# Mutating an antibody Fv against a LytR/AlgR family response regulator

The target is a LytR/AlgR family response regulator transcription factor from Chryseobacterium.

Target sequence: MNRKVFIQEIVYFESRGNDVKMVLASSESIISKSTITDVEALLSGKNFVRIHRSFIINAQFVTAFNSNEVLLGIHHIPVGRSYKNEFNAFVTRISKGSVN

Starting Fv, numbered sequentially along each chain: VH: QVQLQQSGGGSVKPGGSLKLSCSASGFTVSSYSMSWVRQTPEKRLEWVASMNMLGKTTYPDTVKGRFTISRDTVKNIVYLQMSSLRSEDTAMYYCVRYELNKMYWGQGTTVTVSS VL: DVLLTQTPLSLPVSLGEQASISCRSSQSLESENGINNLEWYLQKPGQSPKLLIYKNSNRSSGVPDRFSGSGSGTDFTLKISRVEAEDLGIYYCFQYWVMGSTFGGGTKLEIK

This is the structural model for those sequences.
């Protein structure tokens, strides 16, 4: 991939076999040669959380959620069964650390 | 039991300011997306502010620069600061917690902007 | 900027008859997963709006099966197969978008 993509443009990542699809706020999608696990490691310490074996989401775009799914604007992203604890920890961390 | 108790409305002249409050119980305001929605005398519903879990705010162009959503996570309160008010801002203002497949609405607070 | 246009603005009906309300969106509300991000709300007099239908076709808890949502993309319909007195009020369609959300203009359902 030769296109420059700013972190704040990315809404979520979707695993596509040996590729990862990046969905941008512009509604554009970009395919990159990478694994979702490598993307997760690269994004460590940022506002991204892996909530499914196939999905990493940008918390900046979350508009609603329940125990089974997260809404990022029009995008519905499932919370994977084995990712529920990580999702709950993420929600707890946000609720403790947020002040406006 | 989720509850949203609102206060802070009233009457002001054009150009004035008001701050609305929304006290939440049964949940933490920073764990959900919180919004303000107003209903005009003509019964039109309009979204006017949102804040996500990380504190990112969004506004429609009609109120951008005049309205500010904020929160106090210690007191568990969501606020709407309104300034440079116009007669068209006259409405019932609702505090809303949007959860996928659900919406929780406060009881509403009336704002009247008139000479 | 997503505009929702509801028709009709006022819908007089007789009890027991079918009612049909249209909502048209200026942009497709269909996500990549085929989900239509359209909700329907009913506001009864003196109450806040309450969710009837989410994701275009799913009834919220406690909503009778005489309510149904259909359509896709830009054109959506709420049907009430047999109107009862408790169904009276103002119906709104609603969409959620990355940069904000919008309501339709409302449809008042009333008895002839």
């Amino acid at each position: 991939m030769n296109r420059k993509v700013f972190i704040q443009e990315i809404v979520y990542f979707e695993s596509r076999g040996n590729d990862v699809k990046m969905v941008l706020a512009s509604s554009e999608s970009i395919i990159s040669k990478s694994t979702i696990t490598d993307v997760e490691a690269l994004l460590s310490g940022k506002n991204f959380v892996r909530i499914h074996r196939s999905f990493i989401i940008n918390a900046q775009f979350v508009t609603a959620f329940n125990s089974n799914e997260v809404l990022l604007g029009i995008h519905h992203i499932p919370v994977g069964r084995s990712y529920k604890n990580e999702f709950n920890a993420f929600v707890t961390r946000i609720s403790k650390g947020s002040v406006n | 039991q989720v509850q949203l108790q609102q206060s802070g409305g009233g009457s002001v002249k054009p150009g004035g300011s008001l701050k609305l409050s929304c006290s939440a119980s049964g949940f933490t305001v920073s764990s959900y997306s919180m919004s303000w929605v107003r209903q005009t005398p003509e019964k039109r519903l309009e979204w006017v502010a949102s804040m996500n879990m990380l504190g990112k705010t969004t506004y429609p162009d009609t109120v951008k620069g005049r309205f500010t959503i904020s929160r106090d996570t210690v007191k568990n309160i969501v606020y709407l600061q309104m300034s440079s008010l116009r007669s068209e801002d006259t409405a019932m203002y609702y505090c809303v917690r949007y959860e996928l497949n659900k919406m929780y609405w406060g009881q509403g607070t009336t704002v009247t902007v008139s000479s | 900027d997503v505009l929702l246009t509801q028709t009709p603005l006022s819908l007089p009906v007789s009890l027991g008859e079918q009612a049909s309300i249209s909502c048209r969106s200026s942009q497709s509300l269909e996500s990549e997963n085929g989900i239509n991000n359209l909700e329907w709300y009913l506001q009864k007099p003196g109450q806040s709006p309450k969710l009837l239908i989410y994701k275009n076709s799913n009834r919220s808890s406690g909503v009778p099966d005489r309510f149904s949502g259909s359509g896709s993309g830009t054109d959506f319909t709420l049907k009430i197969s047999r109107v009862e007195a408790e169904d009276l009020g103002i119906y709104y369609c609603f969409q959620y978008w990355v940069m904000g959300s919008t309501f339709g203009g409302g449809t008042k359902l009333e008895i002839k």

All structures and binding changes here are computational predictions, and none has been checked by experiment.

## Candidate 1

VH N to T at position 52, VH L to I at position 100 and VL N to A at position 37 together leave predicted binding about the same. VH T52 loses the hydrogen bond to the target Q60 backbone, and VH I100 trades target H76 for A64. VL A37 still rests against target I74 but gives up hydrogen bonds to the I74 backbone and H76. The lost bonds may be dispensable, or offset by new packing around target G73 and I74. The starting design remains the incumbent.

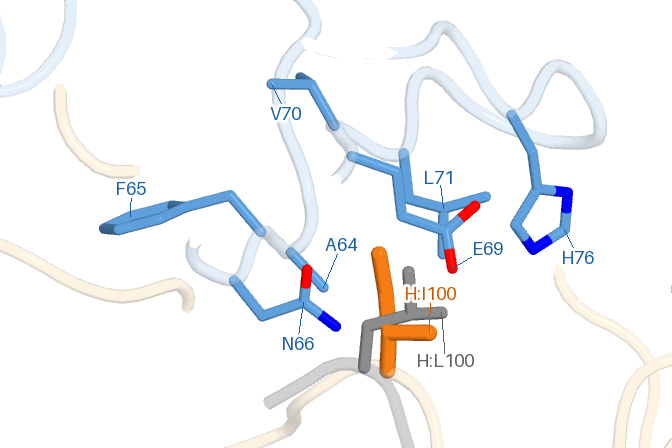
VH L to I at position 100, with the old side chain gray, the new one orange and target residues, including A64, F65, L71 and H76, blue. Throughout, dashed lines are the polar contacts of just the one model drawn; some don't hold up in repeat predictions, and the text doesn't count them.

## Candidate 2

VL I to N at position 35 is predicted to diminish binding and is dropped. This CDR-L1 isoleucine lies against target H76. The asparagine cannot be placed reliably, so the loss of a useful nonpolar contact is only a plausible explanation.

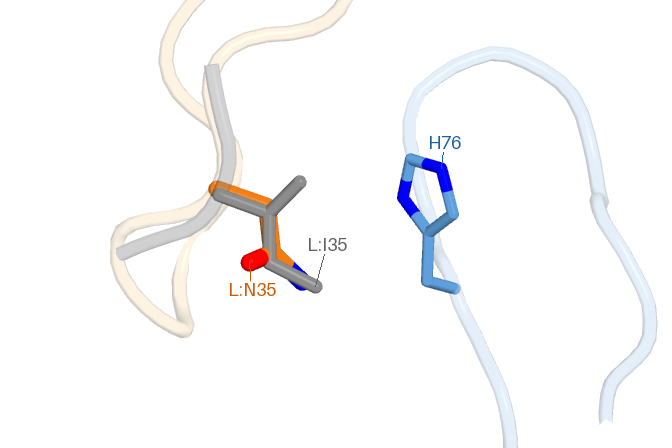
VL I to N at position 35, with target H76.

## Candidate 3

With VH M to H at position 53, predicted binding diminishes sharply, and the incumbent stands. This CDR-H2 methionine sits among target V62, F65 and I94. The mutant's geometry is uncertain, but a rigid, polar ring probably suits that hydrophobic patch poorly.

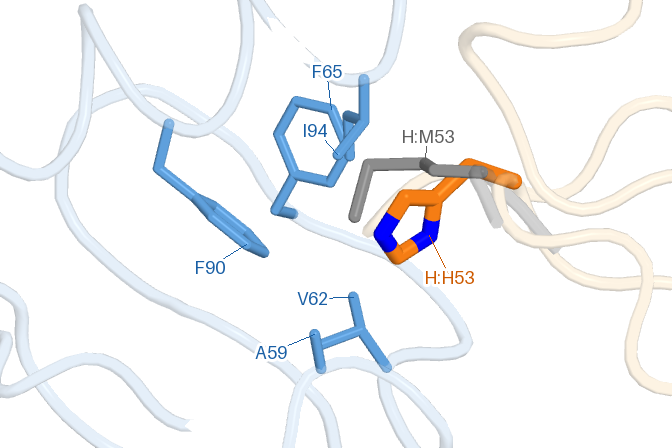
VH M to H at position 53, with target V62, F65, F90 and I94.

## Candidate 4

VH S to D at position 30 is predicted to diminish binding greatly and is discarded. In CDR-H1, the serine contacts target S95 and hydrogen-bonds to its backbone. No dependable structure emerges for the mutant. Aspartate adds charge and cannot donate a hydrogen bond as a hydroxyl can, and either change could be costly.

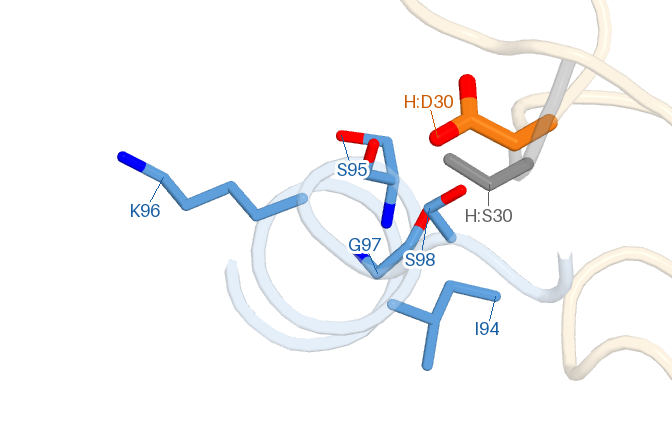
VH S to D at position 30, with target I94 through S98.

## Candidate 5

VH L to I at position 100 makes little difference to predicted binding, so the incumbent stays. Both isomers of this CDR-H3 residue contact target F65, E69 and L71. Isoleucine adds target A64 and V70 but leaves H76, while VH Y32 loses target F65. The gains and losses may cancel.

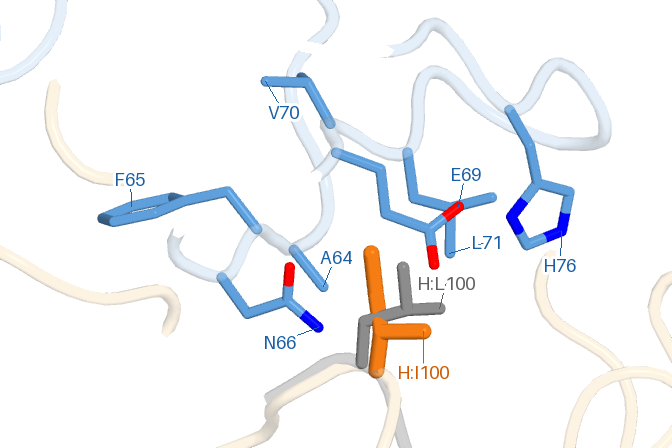
VH L to I at position 100, with target A64, F65, V70, L71 and H76.

## Candidate 6

Predicted binding holds steady with VH M to L at position 53, which is not adopted. Leucine keeps contact with target V62, F65 and I94, though its backbone no longer bonds to target S98. Set beside the histidine result, this suggests that aliphatic character matters most here.

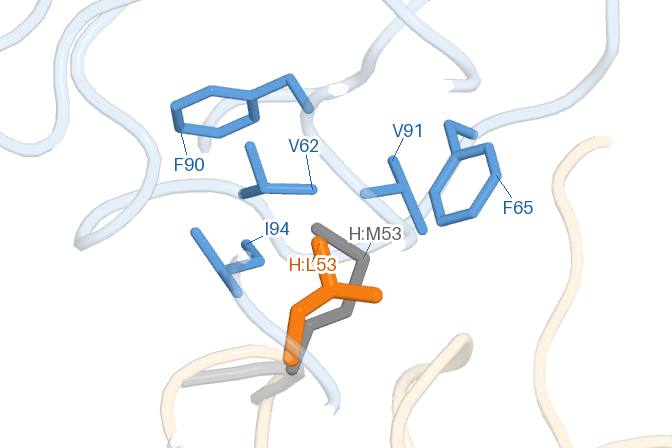
VH M to L at position 53, with target V62, F65 and I94.

## Candidate 7

VH S to Y at position 33, VL Y to Q at position 96 and VL W to Q at position 97 are together predicted to boost binding. This candidate becomes the incumbent.

VH Y33 replaces a hydrogen bond to the target T63 backbone with packing against that residue. In CDR-L3, VL Q96 meets target T63 where tyrosine met L71, and VL Q97 only grazes target I74, on which tryptophan rested. Elsewhere, VH N52 bonds to the target A59 backbone, VH K56 reaches target Q60 and VL V98 reaches target V11, while VH Y32 loses target F65. Closer packing around T63 may explain the gain, but no single mutation can take the credit.

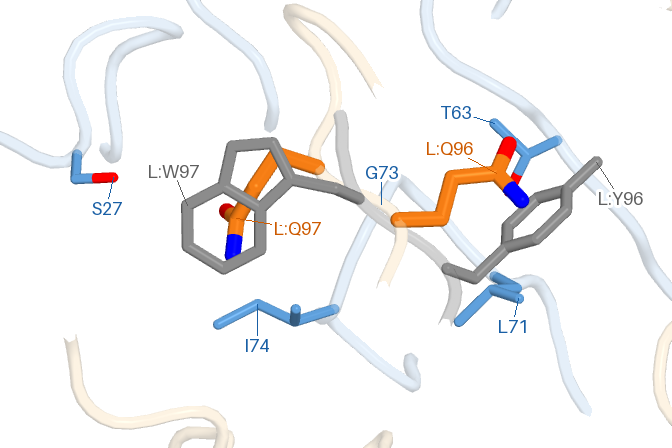
VL Y to Q at position 96 and W to Q at position 97, with target T63, L71, G73 and I74.

## Candidate 8

VH T to Y at position 58 boosts predicted binding and is carried forward. The CDR-H2 threonine has no consistent target contact, whereas the longer tyrosine just reaches target Q60. VH Y32 regains target F65 and VH M53 shifts from target F65 to V91, while the recent contacts with target A59 and V11 disappear. So faint a direct contact hardly explains the gain, which may be indirect.

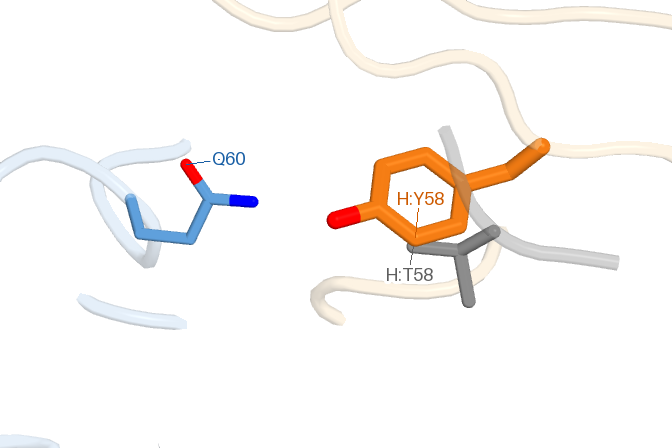
VH T to Y at position 58, with target Q60.

## Candidate 9

VL S to D at position 31 is predicted to leave binding essentially unchanged and is not kept. Serine skims target I74 and H75, while aspartate hydrogen-bonds to the backbone and side chain of target H76. Neighboring VL E32 gains bonds to target Y12 and H75 but loses its salt bridge to K21, so the rearrangement may be an even trade.

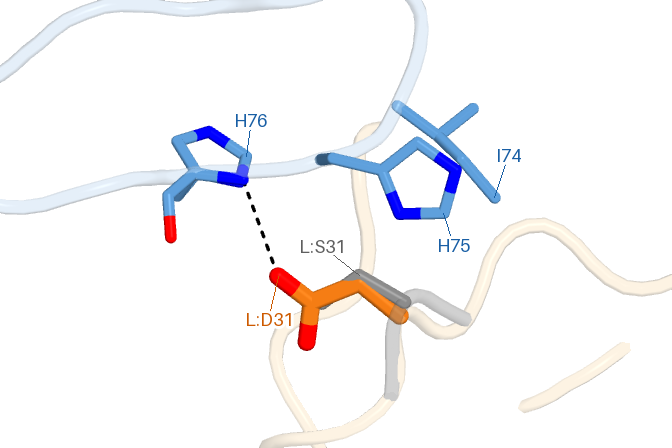
VL S to D at position 31, with target I74, H75 and H76.

## Candidate 10

Combining VH S to T at position 31, VH Y to G at position 98 and VL Q to L at position 97 is predicted to diminish binding severely. The incumbent is retained. VH T31 sits more firmly against target V91 and S95, and VL L97 remains as peripheral as glutamine. Glycine removes the CDR-H3 ring that covers target A64 and L71 and may also loosen the loop. That is the likeliest cause, although it is not tested alone.

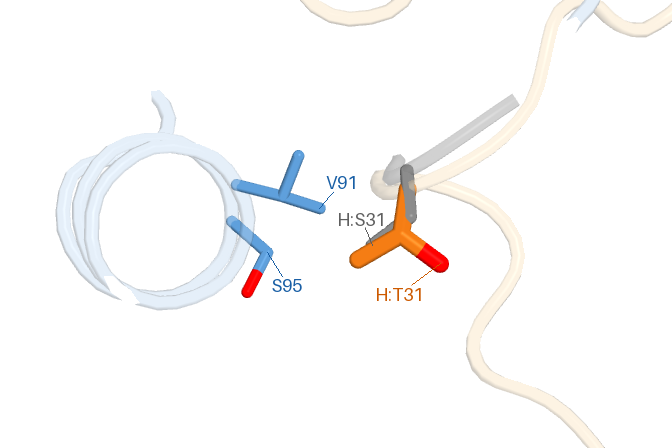
VH S to T at position 31, with target V91 and S95.

## Candidate 11

VH L to I at position 54, VH L to Y at position 100 and VL S to R at position 31 strongly diminish predicted binding, and none is kept. In the incumbent, VH L54 nestles against target N47, A59, Q60 and I94, and VH L100 against target A64, F65, E69 and L71. Altered branching or the bulk of tyrosine or arginine could disrupt the fit, but without a trustworthy mutant structure the cause is unresolved.

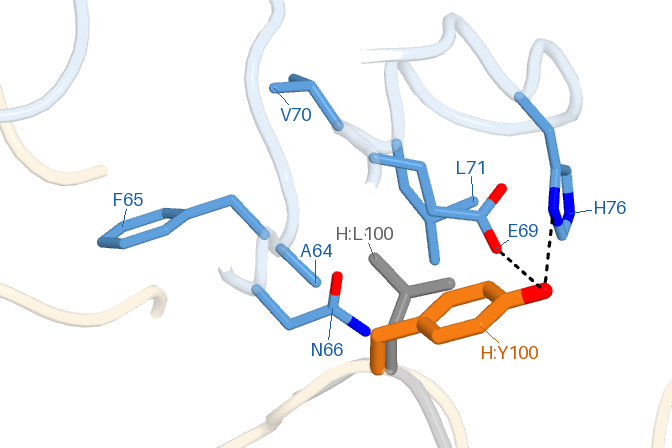
VH L to Y at position 100, with target A64, F65, E69 and L71.

## Candidate 12

VH L to M at position 54 is predicted to diminish binding, so leucine stays. Both side chains meet target N47, A59, Q60 and I94, and the contacts do not explain the difference. The more flexible methionine may cost more to hold in place.

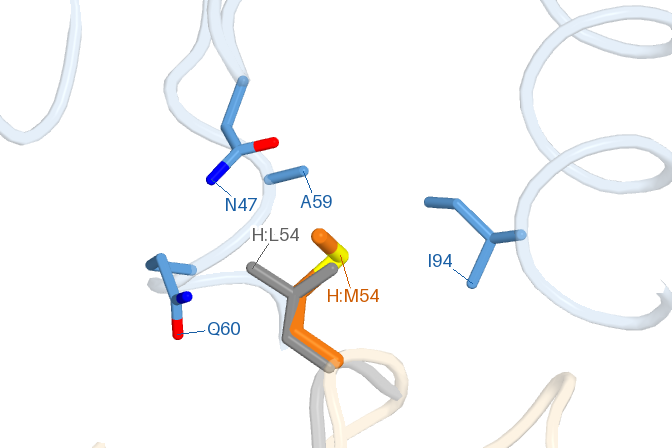
VH L to M at position 54, with target N47, A59, Q60 and I94.

## Candidate 13

After VL Q to S at position 97, predicted binding diminishes, and the mutation is dropped. Glutamine brushes target T63, G73 and I74, while the shorter serine no longer reaches I74. Reach may matter, though such light contacts are weak evidence.

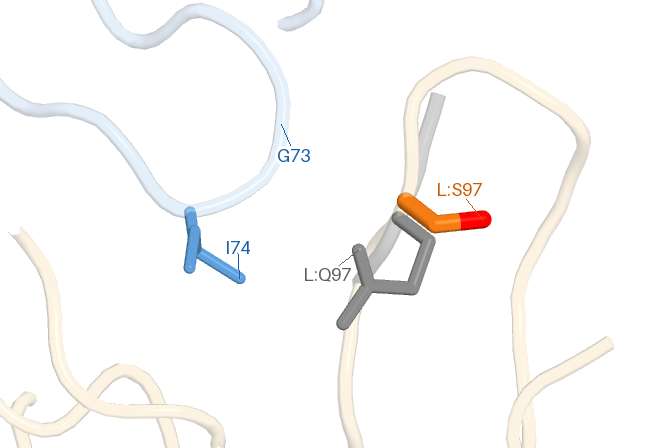
VL Q to S at position 97, with target G73 and I74.

## Candidate 14

VH L to I at position 100, now made on the current incumbent, is predicted to boost binding and is adopted. Isoleucine keeps target A64, F65, E69 and L71 and adds V70. In candidate 5 the same mutation costs contact with target H76, which leucine here already lacks, and separates VH Y32 from target F65. Gaining V70 without those losses may explain the different outcome.

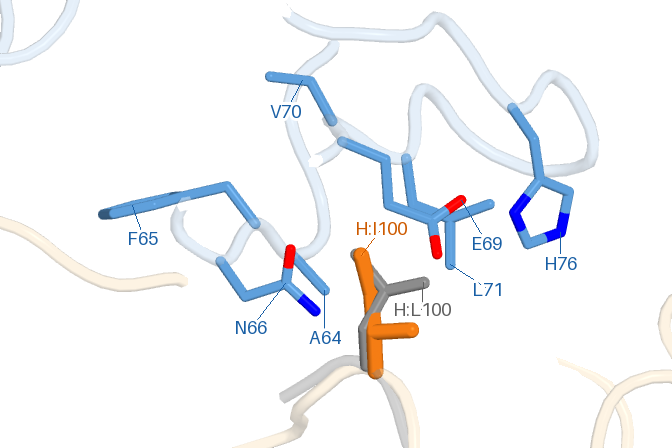
VH L to I at position 100, with target A64, F65, E69, V70 and L71.

## Candidate 15

In VL, E to Q at position 32, K to Y at position 55 and Q to Y at position 97 are jointly predicted to diminish binding steeply. The incumbent holds. VL Q32 removes a like-charge pairing with target E14 but forfeits the salt bridge to K21. In CDR-L2, VL Y55 replaces the salt bridge to target E69 with hydrogen bonds to E69 and H76. VL Y97 settles against target I74, while VH Y98 loses target A64 and L71. The lost charge pairs and CDR-H3 packing could both contribute.

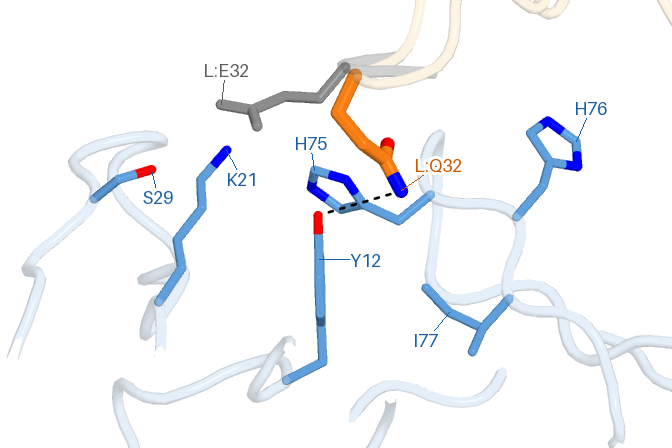
VL E to Q at position 32, with target Y12, K21 and S29.

## Candidate 16

For VL M to R at position 99, no appreciable binding change is predicted, and methionine stays. Neither side chain at this CDR-L3 position engages the target consistently, which may explain the tolerance, although VL Q96 loses contact with target T63.

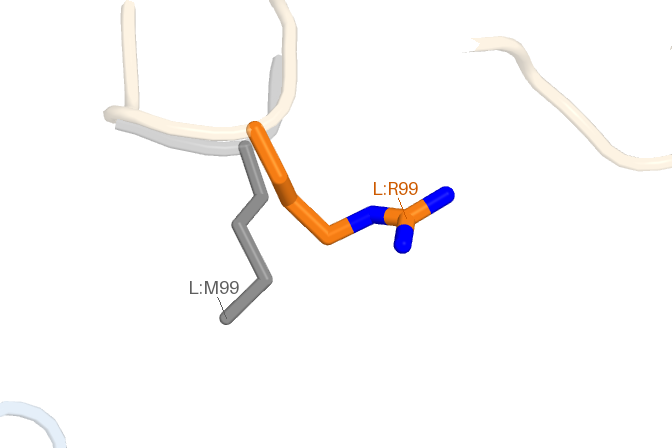
VL M to R at position 99, with no target residue near enough to draw.

## Candidate 17

VH N to T at position 52, VL S to D at position 31 and VL M to R at position 99 leave predicted binding roughly level and are not carried forward. VH T52 bonds to target Q60, VL D31 bonds to target H76, and VL R99 finds no lasting partner. As in candidate 9, VL E32 swaps its salt bridge with target K21 for bonds to Y12 and H75, apparently without net benefit.

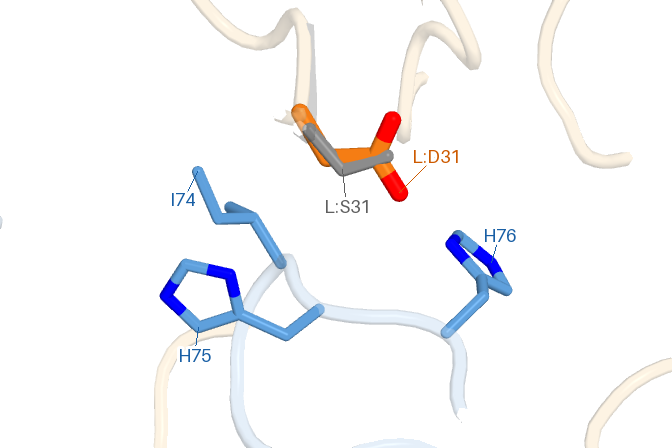
VL S to D at position 31, with target I74, H75 and H76.

## Candidate 18

On its own, VH N to T at position 52 is predicted to be about neutral for binding, and the incumbent is unchanged. Asparagine hydrogen-bonds to the backbone of target Q60 and threonine to its side chain, so one small polar residue seems able to stand in for the other.

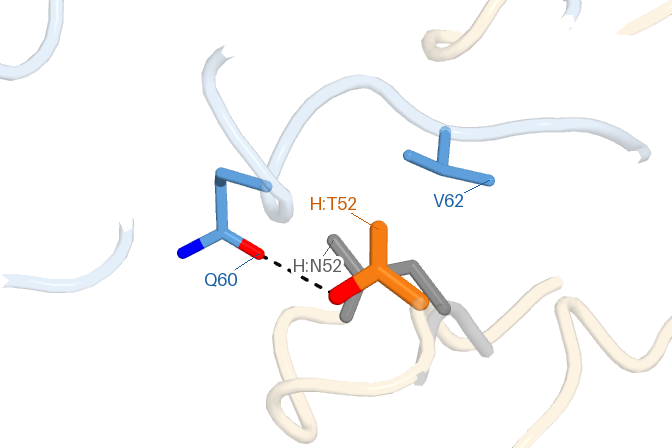
VH N to T at position 52, with target Q60 and V62.

## The final design

The best design is candidate 14: VH: QVQLQQSGGGSVKPGGSLKLSCSASGFTVSSYYMSWVRQTPEKRLEWVASMNMLGKTYYPDTVKGRFTISRDTVKNIVYLQMSSLRSEDTAMYYCVRYEINKMYWGQGTTVTVSS VL: DVLLTQTPLSLPVSLGEQASISCRSSQSLESENGINNLEWYLQKPGQSPKLLIYKNSNRSSGVPDRFSGSGSGTDFTLKISRVEAEDLGIYYCFQQQVMGSTFGGGTKLEIK

It carries VH S to Y at position 33, T to Y at position 58 and L to I at position 100, with VL Y to Q at position 96 and W to Q at position 97. Together these are predicted to boost binding greatly over the start, and the interface is modelled with confidence.

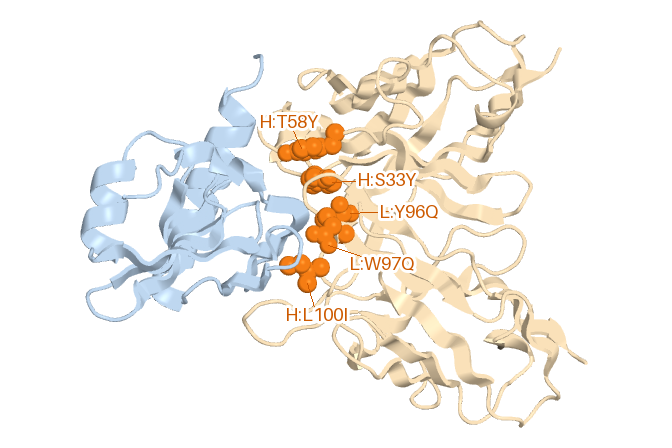
The final complex, with the target pale blue, the binder pale orange and side chains that differ from the start as orange spheres.

## What this target wants from a binder

The predictions favor well-fitted aliphatic side chains on the target's nonpolar patches. VH position 53 accepts methionine or leucine near target V62 and I94, and VH position 54 prefers leucine to methionine. Along target A64, F65, V70 and L71, isoleucine at VH position 100 matches or beats leucine, depending on the surrounding sequence. VH Y98 appears worth keeping beside it.

They also favor VH Y33 with VL Q96 and Q97, as a set, around target T63, and VH Y58 near target Q60. Elsewhere, they support serine at VH position 30 against target S95 and nonpolar VL I35 against target H76. The salt bridges from VL E32 to target K21 and VL K55 to target E69 look useful, though the evidence comes from combined mutations and the K21 bridge can be traded for hydrogen bonds.

The single substitutions to avoid on predicted binding are VH D30 and H53 above all, followed by VH M54, VL N35 and VL S97. VH G98 and Y100 are suspect, but appear only alongside other mutations. Rearranging hydrogen bonds at VH position 52 or VL position 31, or adding charge at VL position 99, brings no predicted gain.